An arginine flanked by lysines and glycines marks a strongly basic loop near the start of the target, large ribosomal subunit protein bL25 from Myxococcota. The binder is a nanobody, numbered sequentially along its chain, as is the target. Every structure and binding outcome here is computed, and none has been checked by experiment.

Target sequence: MEKIAIKAEVREKRGKGPARRLRAAGKLPGVVYGPGVDATPIALSPRALEAGLRTEKRRNQVFELELGETKHSVMVRDLLVHPVSRALLHVDFYVVSEDRPVHTSVPVVTKGRSRGVQRGGKLRQAIRTIDIVAAPSDIPASVVVDITNLDIGDSVYVESLELPANVKATSAPRQFVLGVEEDKRAAARAEAEAAGNGKK

Starting nanobody: QVQLQESGGGLVQAGGSLRLSCAASGSIFIIILAGWYRQAPGKEREQVAGITRFGYTNYADSVKGRFTISRDNDTVYLQMNSLKPEDTAVYYCAADLFDPESGELEFDYWGQGTQVTVSS

In the starting model, the nanobody's CDR3 lies along that loop, around target Arg14, and the helix that follows, while CDR1 and CDR2 cover neighbouring strands. Each variant is made from the baseline, the best design so far, and compared with it.

The binding call for Leu33 to Ala together with Asn58 to Ile is a large predicted loss. In the baseline, CDR1 Leu33 rests on target Val31 and Pro41, and CDR2 Asn58 lies against target Asp38. The variant yields no reliable bound arrangement, so its contacts cannot be read. Alanine may leave a hydrophobic gap, and isoleucine may be a poor neighbour for a carboxylate, but the effects cannot be separated. Neither substitution is kept.

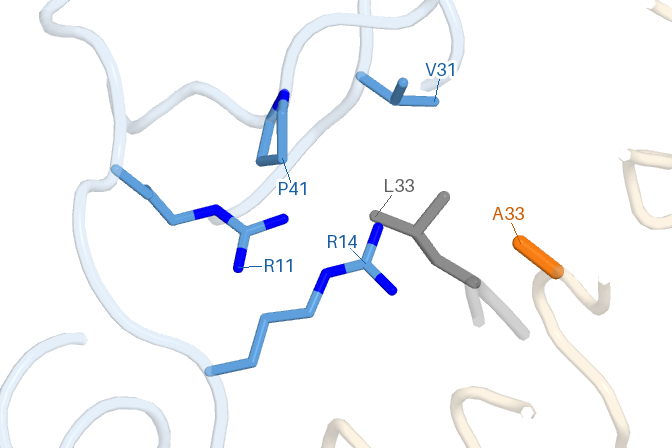
Binder Leu33 to Ala near target Arg11, Arg14, Val31 and Pro41, with the old side chain in gray, the new one in orange and target residues in blue. Throughout, dashed lines are the polar contacts of just the one model drawn; the discussion ignores those that don't recur across predictions.

Following Gly103 to His in CDR3, the complex shows improved predicted binding. Glycine only grazes target His82, Pro83 and Leu89, whereas histidine settles against His82 and Pro83, plausibly because its ring covers surface that glycine leaves bare. Elsewhere, binder Tyr56 gains a hydrogen bond to the backbone of target Gly34. Binder Asp108 gains one to the Arg14 backbone and meets Lys13, while framework Tyr37 and Trp110 let go of Arg14. This variant becomes the baseline.

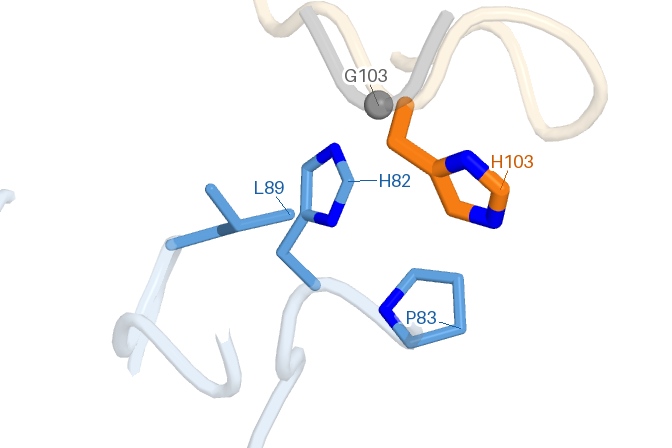
Binder Gly103 to His beside target His82, Pro83 and Leu89.

As a result of Ser102 to Asp, predicted affinity holds about level. Neither side chain at this CDR3 position makes a lasting contact with the target, so the added charge seems to have nothing to act on. Ser102 stays.

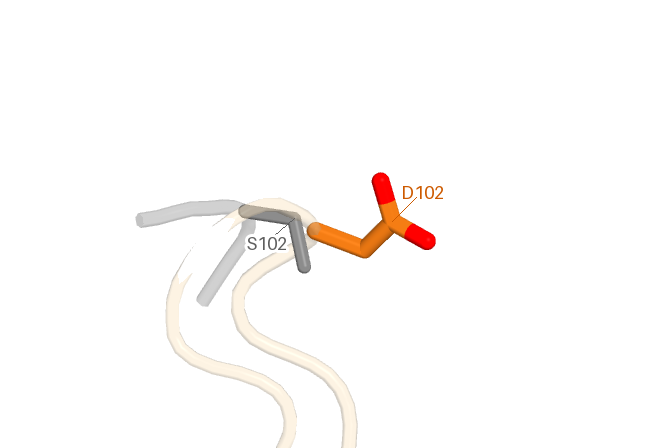
Binder Ser102 to Asp, with no target residue close enough to be drawn.

The computed binding call for Phe107 to Ile is a loss. This CDR3 phenylalanine sits among target Arg11, Ala19, Leu22 and Pro29, where loop, helix and strand meet. Isoleucine keeps Ala19 and Leu22 and picks up Pro18, but misses Arg11 and Pro29, suggesting that hydrophobicity cannot replace the ring's reach. Binder Ile32 and Tyr56 find new contacts, but the hydrogen bonds to the target's Gly34 and Arg14 backbones go, as does the salt bridge from binder Glu104 to target Arg23. Phe107 is retained.

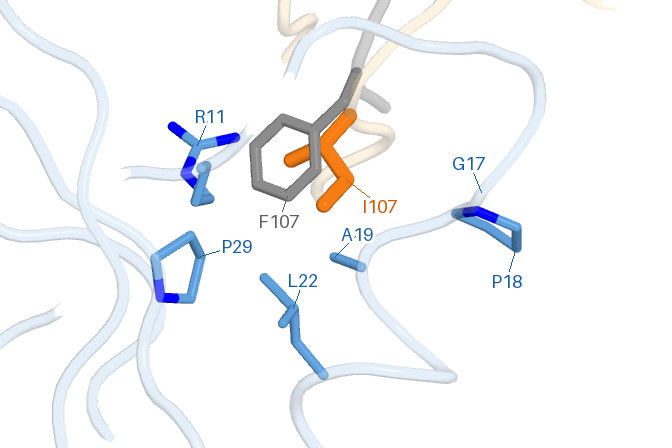
Binder Phe107 to Ile among target Arg11, Gly17, Pro18, Ala19, Leu22 and Pro29.

Following Tyr109 to Glu in CDR3, modelled binding is essentially unchanged. Tyrosine leans on target Lys16, and glutamate keeps that contact while adding a salt bridge. Such a pair may gain little over leaving both charges in water. The substitution is not carried forward.

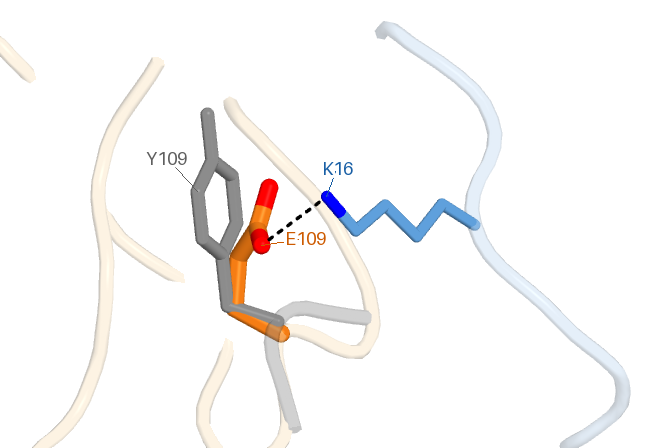
Binder Tyr109 to Glu next to target Lys16.

As a result of Phe98 to Arg, predicted affinity decreases. The CDR3 phenylalanine spans target Leu80 and Leu89, while arginine touches only Leu80, and its charged tip is probably a poor match for this hydrophobic patch. CDR2 picks up contacts with target Val31, Arg77 and Asp92, but binder Leu33 leaves Val31 and Tyr56 leaves Gly34. The baseline keeps Phe98.

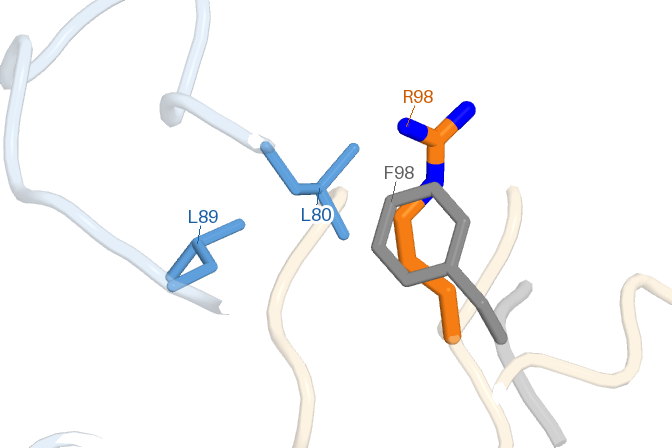
Binder Phe98 to Arg beside target Leu80 and Leu89.

The binding call for Arg53 to Asn with Asn58 to Glu, both in CDR2, is a large predicted loss. Arg53 forms a salt bridge with target Asp78 in the baseline, and Asn58 borders Asp38. The variant has no dependable docked model. The pair removes a positive charge near one aspartate and adds a negative charge near another, so either could be responsible. Both are discarded.

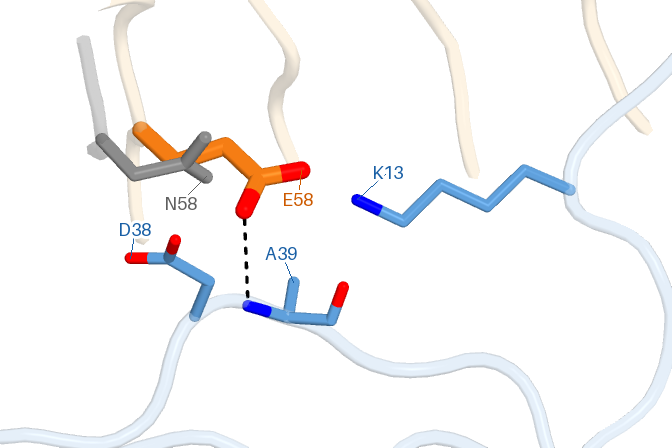
Binder Asn58 to Glu with target Lys13, Asp38 and Ala39.

Following Asn58 to Trp alone, the complex shows impaired predicted binding. Tryptophan trades the contact with target Asp38 for one with Ala39, and binder Leu33 loses Pro41. The bulky ring may fit this loop less well than a small amide does. Asn58 remains.

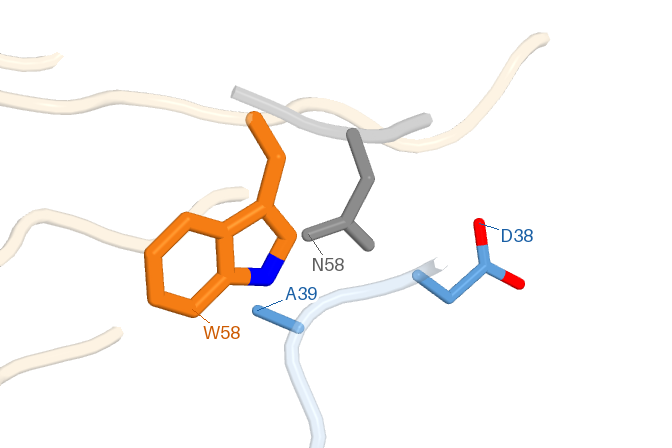
Binder Asn58 to Trp beside target Asp38 and Ala39.

As a result of Arg53 to Asn combined with Asp108 to Glu, predicted affinity falls sharply. Asn53 hardly reaches target Asp78, so the salt bridge is gone. In CDR3, the longer Glu108 still touches target Lys13 but gives up Gly15 and the hydrogen bond to the Arg14 backbone, and binder Tyr109 slips off Lys16. Both variants containing Asn53 fare badly, which suggests that the arginine matters, though neither isolates it. The baseline stands.

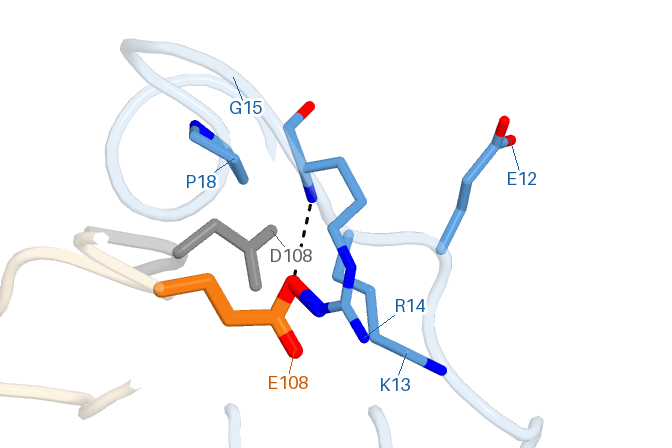
Binder Asp108 to Glu along target Glu12, Lys13, Arg14, Gly15 and Pro18.

The modelled binding call for His103 to Leu with Glu104 to Trp is a loss. Leucine preserves the contacts with target His82 and Pro83, while tryptophan only brushes Arg23, with which glutamate forms a salt bridge. The missing charge pair is the more visible change, but leucine could also fit less well than histidine. Neither is adopted.

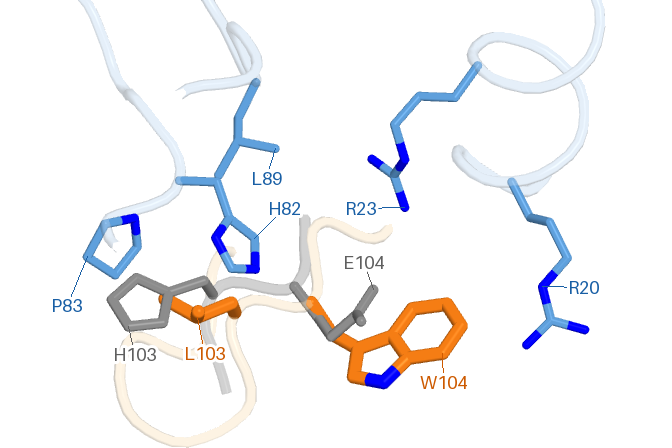
Binder His103 to Leu and Glu104 to Trp with target Arg20, Arg23, His82, Pro83 and Leu89.

Following Phe107 to Pro, the complex shows severely impaired predicted binding. Proline still touches target Ala19, Leu22 and Pro29, but not Arg11. Binder Asp108 loses its hydrogen bond to the Arg14 backbone and pairs with Arg11, and binder Asp96 gains a hydrogen bond to target His90. These changes hardly explain so large a drop; proline's rigid backbone and missing amide hydrogen may add to the cost of losing the aromatic ring. Phe107 stays.

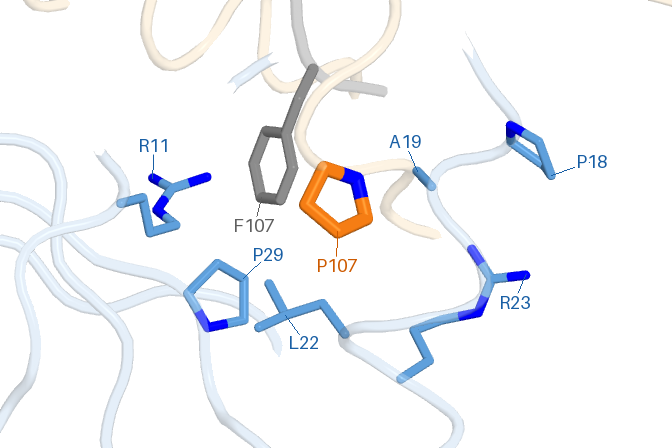
Binder Phe107 to Pro among target Arg11, Pro18, Ala19, Leu22, Arg23 and Pro29.

As a result of Phe54 to Glu with Asn58 to Gln, expected affinity holds roughly steady. In CDR2, Glu54 keeps phenylalanine's contacts with target Arg77 and Asp78 and adds a salt bridge to Arg77. Gln58 stays against Asp38 and donates a hydrogen bond to the Ala39 backbone, while binder Leu33 loses Pro41. Both substitutions may be neutral, or their effects may cancel. The baseline is unchanged.

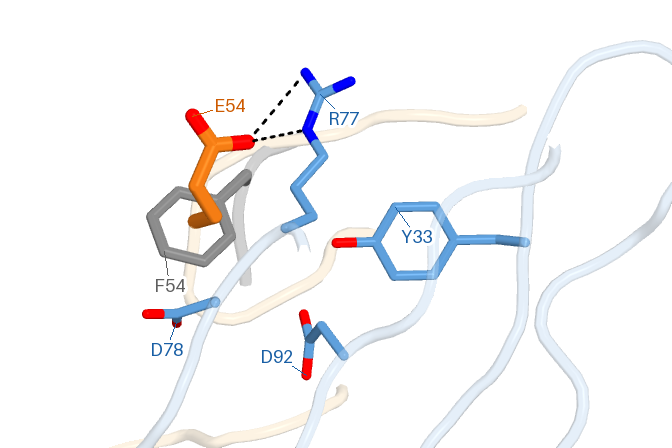
Binder Phe54 to Glu with target Tyr33, Arg77, Asp78 and Asp92.

The binding call for Glu106 to Tyr with Phe107 to Arg is a large predicted loss. Glu106 in CDR3 has a salt bridge to target Arg20, whereas tyrosine only skims Ala19. Arg107 keeps Leu22 and Pro29, leaves Arg11 and Ala19, and lies along Arg20 and Arg21, with a main-chain hydrogen bond to Arg20 and its charge close to Arg23. The binder shifts, gaining salt bridges to Arg14 but losing contacts with Lys13 and Lys16. Removing an acid and adding a base probably suits this basic helix poorly, though each substitution's share is unknown. Both are dropped.

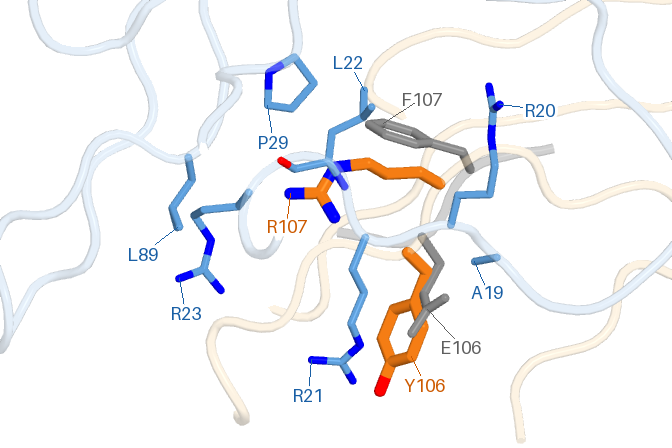
Binder Phe107 to Arg and Glu106 to Tyr with target Ala19, Arg20, Arg21, Leu22, Arg23, Pro29 and Leu89.

Following Phe107 to Thr, modelled binding is weaker. Threonine touches target Ala19 and Pro29 and forms a hydrogen bond to the Ala19 backbone, but reaches neither Arg11 nor Leu22. The hydrogen bonds from binder Tyr56 and Asp108 to the target backbone also disappear. Every replacement tried here loses Arg11, consistent with a space best filled by a broad, flat ring. Phe107 is kept.

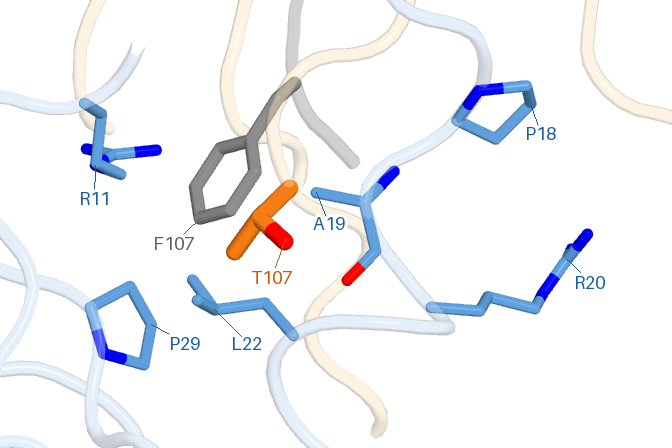
Binder Phe107 to Thr among target Arg11, Pro18, Ala19, Arg20, Leu22 and Pro29.

As a result of Phe98 to Ile with Glu104 to Tyr, predicted affinity decreases. Isoleucine, like arginine before it, touches target Leu80 but misses Leu89. Tyr104 lies against Arg23 without a charge pair, although binder Glu106 takes over that salt bridge and Leu105 adds a backbone hydrogen bond. Contacts with target Val31, Gly34 and Lys13 are also lost. Reduced cover of the leucine patch is a plausible cause, but it is not isolated, and neither substitution is retained.

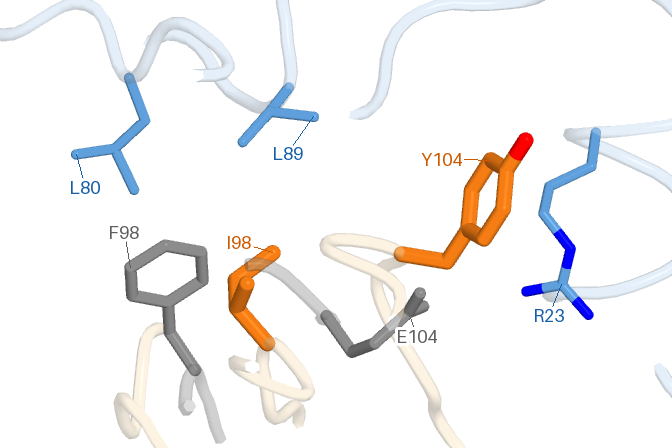
Binder Glu104 to Tyr and Phe98 to Ile with target Arg23, Leu80 and Leu89.

The computed binding call for Ile32 to Leu with Asp108 to Asn is a gain. In CDR1, leucine rests on target His90 as isoleucine does. Asn108 keeps the hydrogen bond to the Arg14 backbone, adds one to the Glu12 backbone, and lies along Lys13, Arg14 and Lys16, leaving Gly15. Binder Phe54 also reaches target Asp92, and Tyr109 reaches Gly17. Unlike a carboxylate, an amide can donate hydrogen bonds to backbone carbonyls, which may explain the gain, though Leu32 could contribute too. Both substitutions enter the baseline.

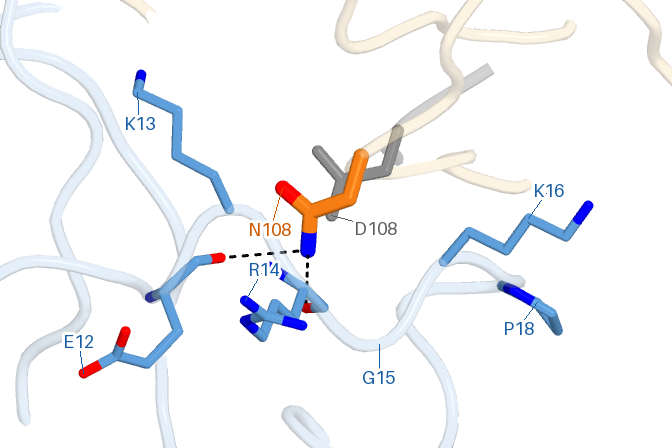
Binder Asp108 to Asn along target Glu12, Lys13, Arg14, Gly15, Lys16 and Pro18.

The best design overall therefore carries Ile32 to Leu, Gly103 to His and Asp108 to Asn. Its interface is modelled with confidence, and its predicted binding is far better than that of the starting nanobody.

Final nanobody: QVQLQESGGGLVQAGGSLRLSCAASGSIFIILLAGWYRQAPGKEREQVAGITRFGYTNYADSVKGRFTISRDNDTVYLQMNSLKPEDTAVYYCAADLFDPESHELEFNYWGQGTQVTVSS

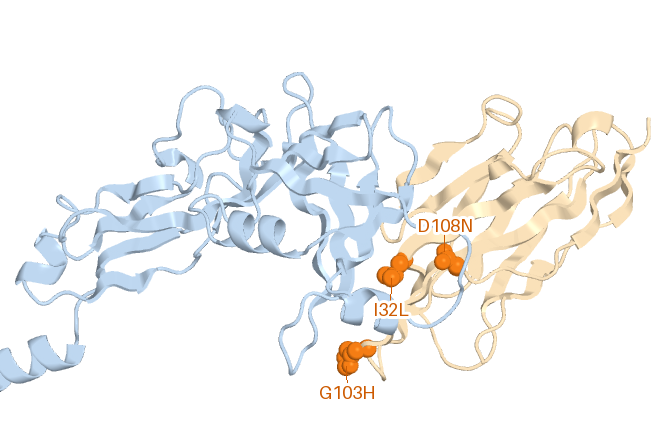
The whole final complex, with the target in pale blue, the binder in pale orange and the side chains that differ from the start as orange spheres.

Against this target, the predictions favor a CDR3 with phenylalanine at 107, among target Arg11, Ala19 and Pro29, and at 98, across Leu80 and Leu89. They favor histidine over glycine at binder 103, against target His82 and Pro83. At binder 108 they favor a short amide that bonds to the basic loop's backbone, a result seen only alongside Leu32. On less direct evidence from paired substitutions, they support keeping binder Leu33 on target Val31 and Pro41, Arg53 opposite Asp78, and the glutamates at 104 and 106 near the helix arginines. An amide suits binder 58, and Tyr56 supplies a hydrogen bond to the Gly34 backbone, though it was never varied. The predictions argue against smaller or positively charged replacements for either CDR3 phenylalanine, especially proline at 107, and against tryptophan at 58. Adding acids at binder 102 or 109, or at 54 alongside Gln58, brings no clear predicted benefit, even where a new salt bridge forms.